# A minibinder against a Streptomyces MmoB/DmpM family protein

The surface covered by this binder was mostly β-strand: the target's extended N-terminal segment, a patch of aliphatic, tyrosine and arginine side chains, and strands nearer the C-terminus with backbone available for pairing. The target was an MmoB/DmpM family protein from Streptomyces, and the binder a 63-residue miniprotein.

Target sequence: MGTVSGEEQHNAAKMVGPVIRGTDSELAEAIIVAIEEDNQGKTVEVIDRGGYIRIQVEWECRLTRASLESELGSPYPLSQIESVLTAFAGRMKTTEEQLIWCLERRETGDADS

Starting binder: HRNYKYTLKKIYIENEDDGTTTPMYGLVIYDGDDEEFILLARFEENEEDAKAYLLRLAKIILQ

Modelled complex:
């Protein structure tokens, strides 16, 4: 167990999503656009640091094979994502048809004032 | 500015179609006394390299 220093988080939401290599810019752009399509109604933040690109969404981020293949114009089995997925935030759930990064919301089910 | 507690552990990513799992290293960051609020994972096999990368990423995310 250790500690890491950081700024106080002003946003209460937990941000989740992949961190991908930006070396193949066409693939990286396709992933970004596919995530934007698969998470409509949410703000998708894209932070490009040259060597890698951080894509983050509040609580749940989805990437479907259908959207990615549409953007690439060619088949892309999601198992191939490992070659560009260097890390991710949240818990990752995998099927042949989609990837989901998520964390559980903390419910305040009792009405706190 | 605050200090966040973390642990480094091996985690397993399940393929929900067939139940197979892939091991990797995860950095679990805690919000005070509560449950984890961020889980970062990396596809590296080397624990020391994974920890270094995940700590750098954690600093970026927590800024």
């Amino acid at each position: 167990m250790g500690t890491v220093s950081g700024e106080e988080q002003h946003n209460a939401a937990k941000m989740v999503g992949p961190v991908i290599r930006g070396t193949d810019s066409e693939l990286a752009e396709a992933i970004i656009v596919a995530i934007e399509e698969d998470n409509q109604g949410k703000t998708v933040e894209v932070i490009d640091r040259g060597g890698y690109i951080r894509i983050q969404v509040e609580w749940e981020c989805r990437l479907t094979r259908a959207s990615l293949e549409s953007e690439l114009g060619s088949p892309y089995p999601l198992s191939q994502i490992e070659s560009v997925l260097t890390a991710f935030a949240g818990r990752m759930k995998t099927t042949e048809e989609q990837l989901i990064w998520c964390l559980e919301r903390r419910e305040t089910g009792d009405a706190d004032s | 500015h605050r200090n966040y507690k973390y642990t480094l552990k091996k985690i397993y990513i399940e393929n929900e179609d067939d139940g197979t799992t892939t091991p990797m290293y995860g950095l679990v960051i805690y919000d005070g006394d509560d449950e984890e609020f961020i889980l970062l994972a990396r596809f590296e096999e080397n624990e020391e390299d994974a920890k270094a990368y995940l700590l750098r990423l954690a600093k970026i995310i927590l800024q």

The structures and binding outcomes described here were all predicted by computer, and none was measured. Each variant was made from the best design so far, called the reference. Target residues are labelled as such, and all others belong to the binder.

At the start, the binder's first strand paired with target G2, V4 and G6, and the following loop reached target T94. Its third strand lay by target F88, and the end of its helix rested on target Y52 and R54.

## The third strand and the loops

The first substitution was I38Y, at a third-strand isoleucine that only grazed target A89. It compromised predicted affinity and was dropped. The variant could not be placed on the target with confidence, so its contacts offered no explanation.

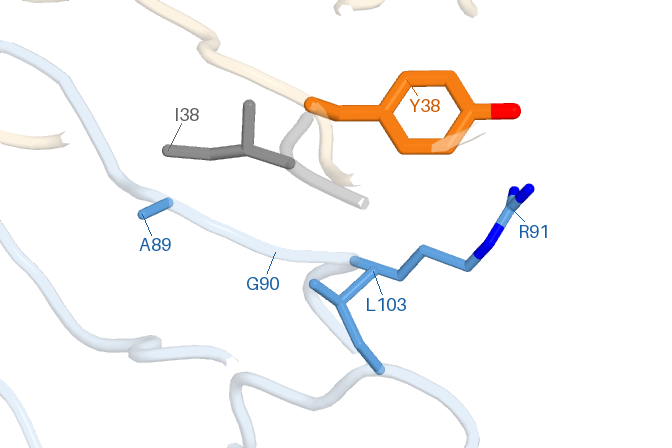
I38Y overlaid on the reference pose, with the old side chain gray, the new one orange, and target A89, G90, R91 and L103 blue. Each close-up shows one of several predicted models, with close polar atoms joined by dashes; some don't hold up in repeat predictions, and the text doesn't count them.

The binder was next changed by F43I, in the loop after that strand, where phenylalanine lay against target E82. What followed was an enhancement of predicted binding, and this became the reference. I43 had no persistent target contact, but L40 gained a backbone hydrogen bond with target T86, E16 packed on target T94, and D34 formed a salt bridge with target K14. Removing the ring may have let the adjoining strand settle closer.

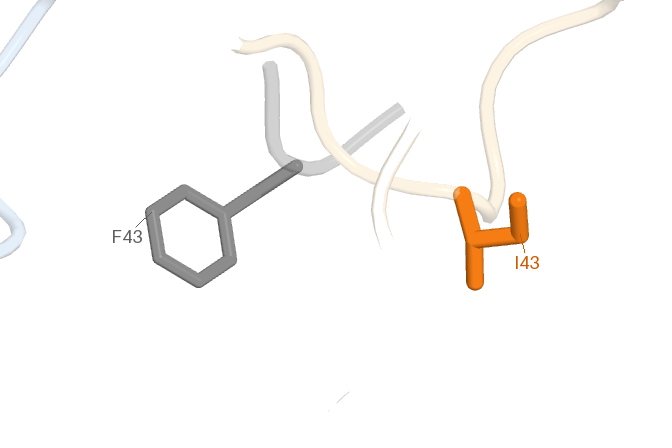
F43I with the earlier binder overlaid on the variant's pose, and no target residue near enough to be drawn.

N15D put a charge on a first-strand residue that brushed target T94 and T95. With it, binding was likely to be poorer. D15 made only glancing contact with target S79 and T94, while Y4 lost its packing on target E7 and D34 its bridge to target K14. Another carboxylate beside E16 and D17 was perhaps unwelcome so near the target's acidic loop.

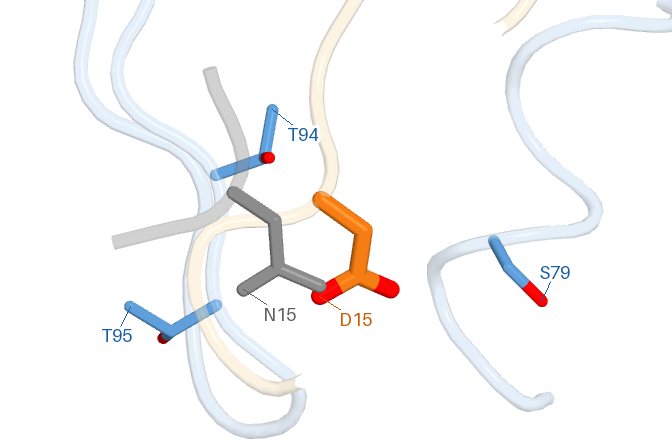
N15D beside target S79, T94 and T95.

I38Y was then combined with I43M. In this reference I38 packed on target F88 and paired with its backbone, whereas I43 had no regular partner. Binding-wise, the variant was predicted to be impaired. Y38 kept both interactions and M43 remained unengaged. L57 gained target T86, but Y4 lost its packing on target E7, and E16 on target T94. The cost could not be divided between the substitutions, although tyrosine had already fared poorly alone.

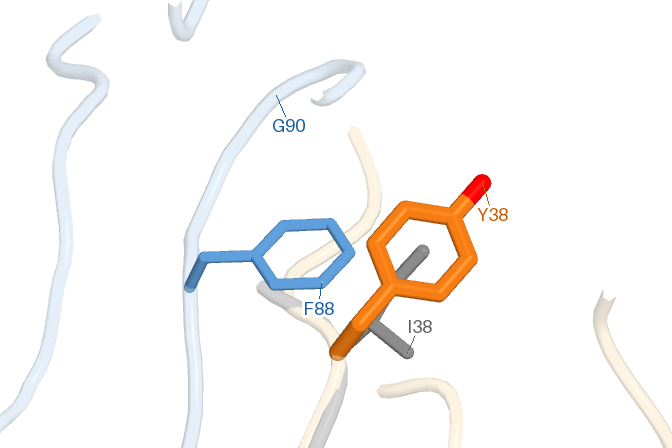
I38Y beside target F88 and G90.

## The helix end and the third strand

E44D shortened a loop residue with no lasting target contact, and I60D, made with it, replaced a helix residue that rested on target Y52. The pair compromised computed affinity. D44 remained unengaged, and D60 only skimmed target R49 and Y52. Y4 and L62 gained hydrogen bonds to target Q9, but R42 lost its salt bridge with target E82, and D17 approached the like-charged target E97. Weaker packing on the target tyrosine was a plausible cause, though this variant did not isolate it.

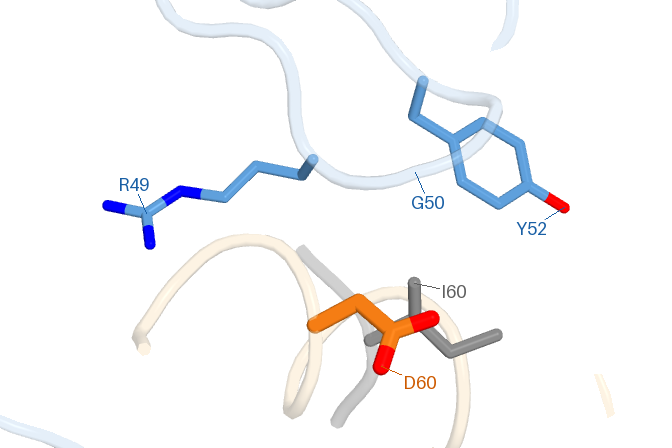
I60D beside target R49, G50 and Y52.

The binder was changed by I38L, exchanging the residue on target F88 for its isomer. The predicted result was impaired binding. Leucine preserved the packing and backbone pairing, although Y53 lost its hydrogen bond to target R21. β-branched side chains favor strand geometry, which could explain why neither leucine nor tyrosine matched isoleucine.

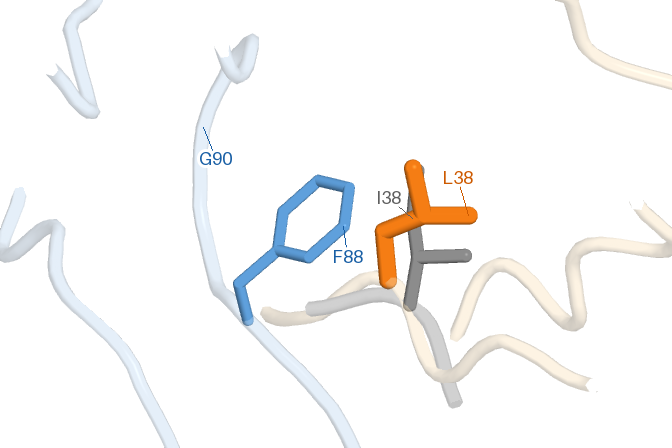
I38L beside target F88 and G90.

I60D was then made alone, at the isoleucine lying on target Y52. Binding was expected to be poorer. Aspartate still touched the ring, and L57 gained packing on target T86. The likely difficulty was chemical: partly burying a carboxylate strips away water, and an aromatic face offers little in return.

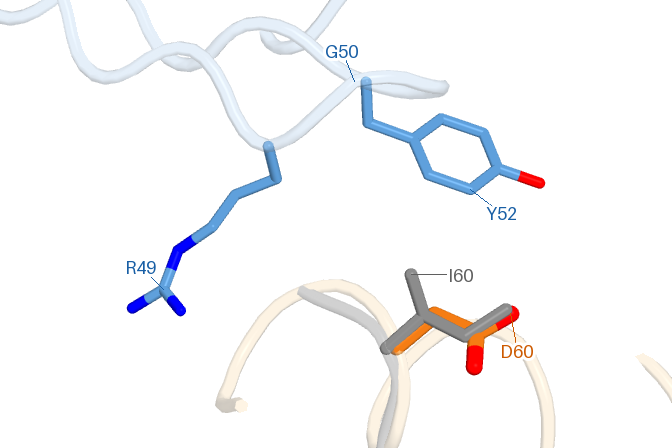
I60D with target R49, G50 and Y52.

E36I and L39I came together in the third strand, where E36 lightly touched target Q9, R54 and A89, and L39 sat on target A87. In predicted binding this variant was greatly improved, and both substitutions were carried forward. I36 packed on target A12, and I39 stayed on target A87. Y4 gained packing and a hydrogen bond at target Q9, and D34 met target A13, while the salt bridges to target K14 and E82 disappeared. Added nonpolar contact and a stronger strand preference probably outweighed those losses, but neither substitution could be credited alone.

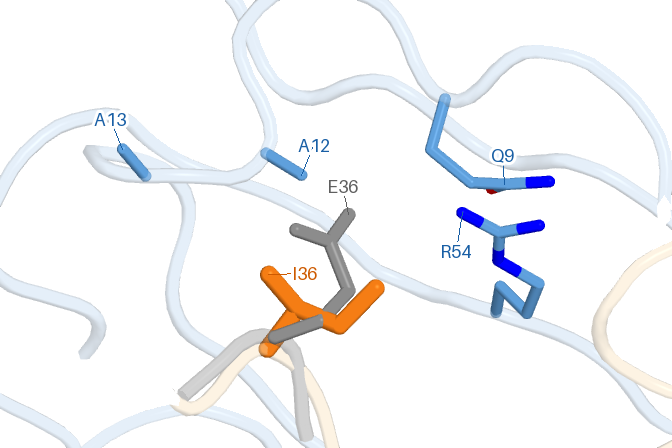
E36I beside target Q9, A12, A13 and R54.

## The paired strands and the patch around target Y52

Y4Q and L40I altered separate stretches of strand pairing. Y4 paired with target V4, packed along target G6, E7 and Q9, and hydrogen-bonded to the backbone of the latter two. L40 paired with target T86 and packed on target L85 and F88. Together the substitutions severely compromised predicted affinity. I40 retained the leucine's contacts and added packing on target T86, but Q4 held nothing steadily. The pose shifted, and R2 and Y6 lost their backbone bonds to target G6 and G2. This suggested that the tyrosine had anchored the target's N-terminal segment.

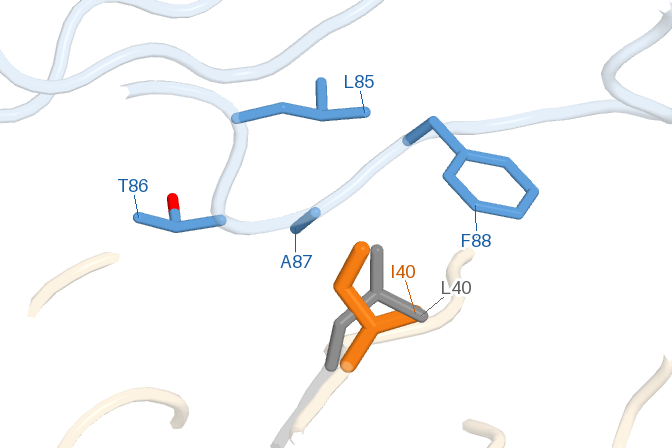
L40I beside target L85, T86, A87 and F88.

The current reference was next changed by I60D, again at the contact with target Y52. Modelled binding was impaired. D60 remained on the ring, while E35 lost a salt bridge with target R91 and L40 its packing on target L85. The revised third strand apparently made charge here no more welcome.

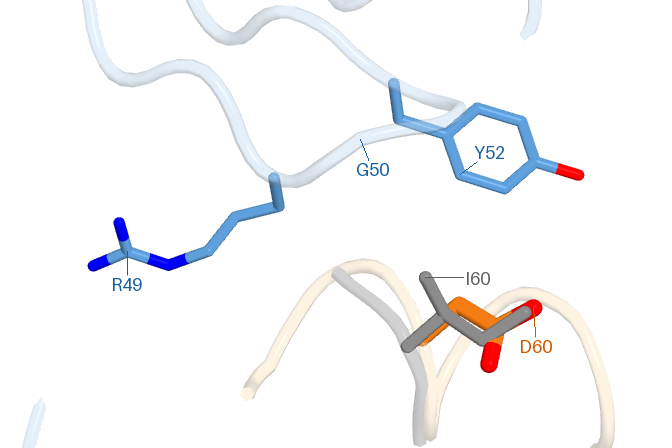
I60D near target R49, G50 and Y52.

K5N shortened a first-strand lysine that leaned on target M1. With this substitution binding was likely to be comparable, and the reference was kept. N5 made only faint contact with target G2 and T3, so the lysine's packing on the terminal methionine seemed to contribute little.

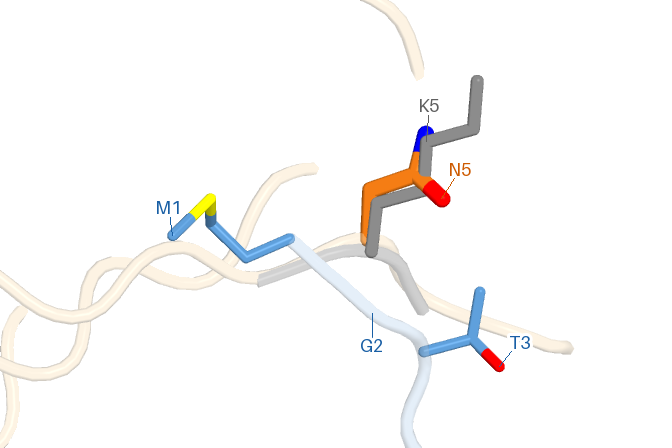
K5N beside target M1, G2 and T3.

I60F put an aromatic ring in place of the isoleucine on target Y52. Binding-wise, the variant was computed to be impaired. Phenylalanine still met the tyrosine, and L40 added packing on target T86, so the contacts did not explain the decline. Presumably shape mattered here as well as hydrophobicity.

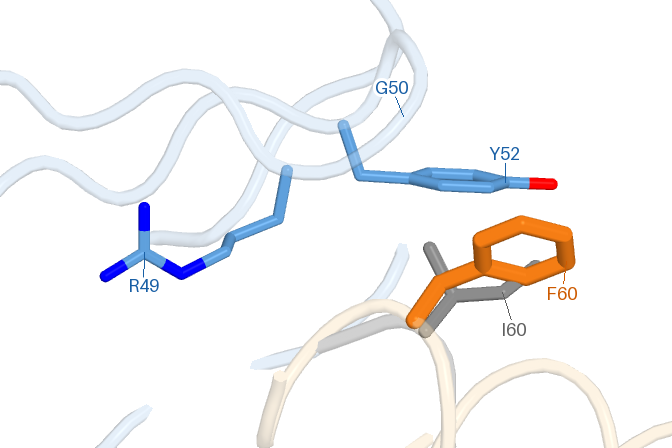
I60F beside target R49, G50 and Y52.

I60S placed a small polar side chain at the same contact with target Y52. It sharply compromised predicted affinity. Serine touched the ring, but neighboring contacts fell away: A58 with target V4, I61 with target R54, and the Q63 hydrogen bond to target R49. Isoleucine's bulk may have helped seat the whole end of the helix.

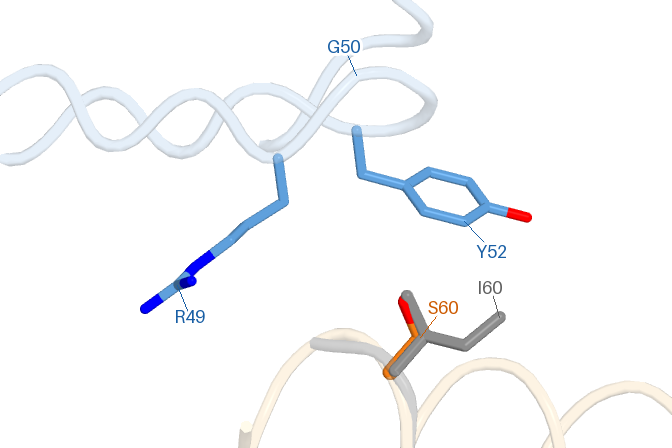
I60S beside target R49, G50 and Y52.

## The middle of the interface

The binder was changed by L40F, at the leucine that touched target L85 and F88 and paired with target T86. A large impairment of predicted binding followed. Yet F40 kept those contacts, added packing on target T86 and A87, and made a further hydrogen bond to target T86. R42 regained target E82, while A58 lost target V4. The richer contacts did not account for the result, though accommodating the ring may have strained the fit.

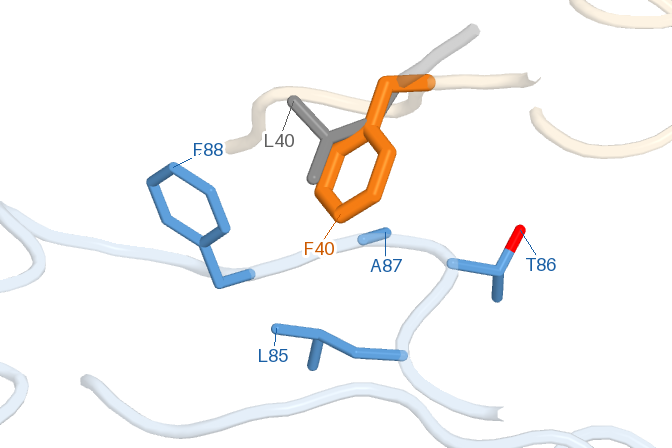
L40F beside target L85, T86, A87 and F88.

N15S was paired with I61G. N15 only brushed target T94 and T95, whereas I61, on the helix, packed against target V19 and R54 and hydrogen-bonded through its backbone to that arginine. Binding was expected to be far poorer, and no reliable pose emerged. Glycine removes the side chain and tends to destabilize helices, making I61G the likelier cause, although serine's share was unknown.

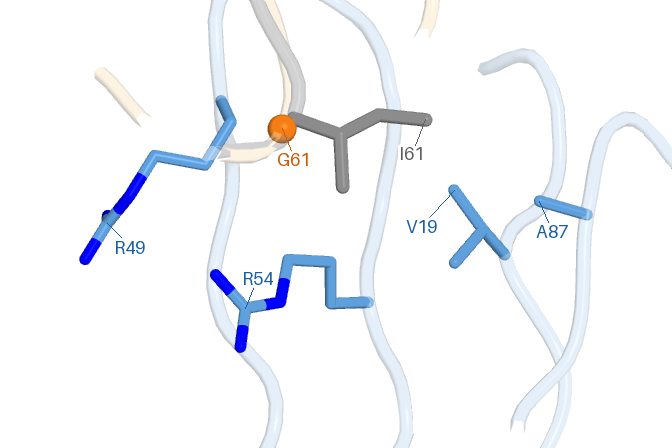
I61G overlaid on the reference pose, with target V19, R49, R54 and A87.

L40I was made alone, at the leucine paired with target T86 and resting on target L85 and F88. In modelled binding the variant was improved, and it became the reference. I40 kept the backbone bond and packed on target L85 and T86, giving up target F88, while E35 lost its bridge to target R91. A compact β-branched residue probably suited this strand better than leucine or phenylalanine. The result also pointed to Y4Q as the source of the earlier pair's loss.

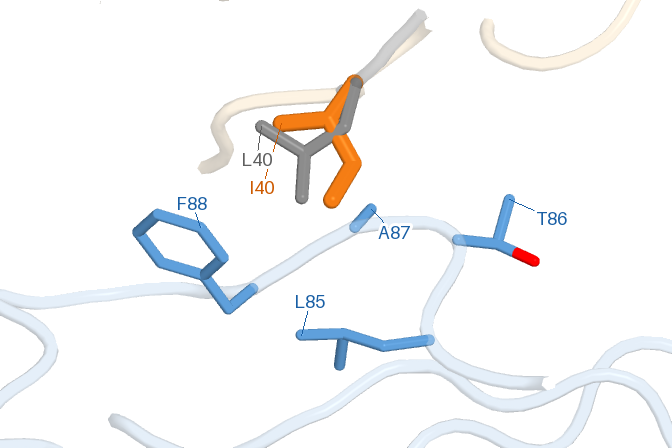
L40I with target L85, T86, A87 and F88.

D34E and F37P both fell in the third strand, where D34 touched target A13 and F37 lay across target V19, R54 and A89. They severely compromised computed affinity. E34 kept its contact, but P37 scarcely reached target A89 and G90. I38 lost its packing and pairing with target F88, and I39 took over the backbone bond. Proline lacks both the aromatic surface and an amide hydrogen, and probably disturbed the strand's register, though it was not tested alone.

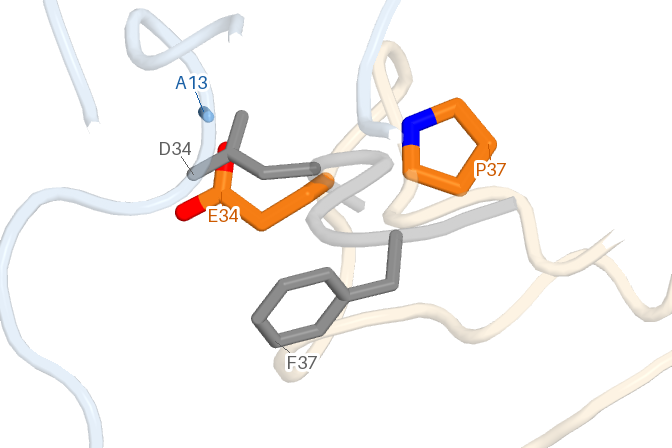
F37P and D34E with target A13, the earlier binder overlaid on the variant's pose.

The helix was changed by Y53F and I60D, where Y53 hydrogen-bonded to target R21 and I60 packed on target G50 and Y52. What followed was a large predicted impairment. F53 hardly touched the arginine, D60 retained only target Y52, and L57 came off target T86. Losing the hydroxyl may have compounded the aspartate's usual cost, but Y53F was never isolated.

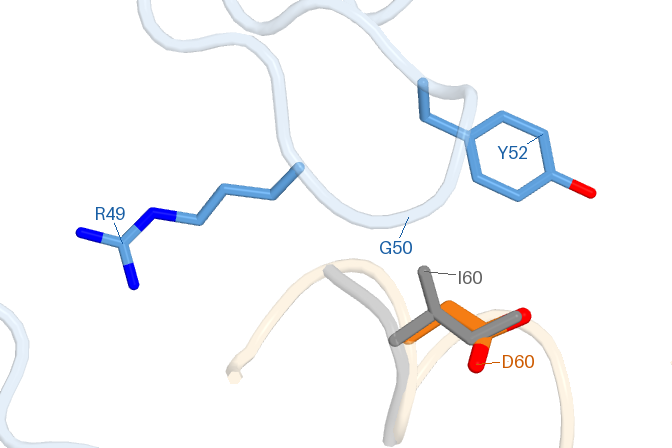
I60D alongside target R49, G50 and Y52.

## The whole interface

The best design carried E36I, L39I, L40I and F43I, and was predicted to bind far better than the starting binder, with a confidently modelled interface.

Final binder: HRNYKYTLKKIYIENEDDGTTTPMYGLVIYDGDDEIFIIIARIEENEEDAKAYLLRLAKIILQ

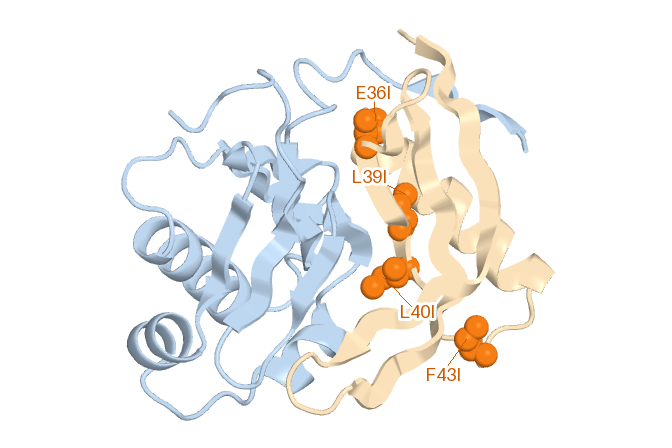
The final complex, with the target pale blue, the binder pale orange, and side chains that differ from the start as orange spheres.

The predictions favored a binder that paired with the target's backbone and supported that pairing with well-fitted nonpolar side chains. Along target L85 to F88, that meant isoleucine at binder positions 38 and 40, where leucine and the aromatics tried did less well. Isoleucines at 36 and 39 were favored as a pair, and isoleucine was preferred to phenylalanine at 43.

Elsewhere they favored tyrosine at 4 against the target's N-terminal segment, and a medium-sized aliphatic residue at 60 against target Y52. Paired substitutions suggested, less firmly, keeping F37 and I61 over target V19 and R54, and the Y53 hydroxyl by target R21. Position 5 tolerated asparagine, and several salt bridges appeared dispensable. The changes to avoid were aspartate at 15, an acidic, small polar or aromatic residue at 60, and probably proline at 37 or glycine at 61.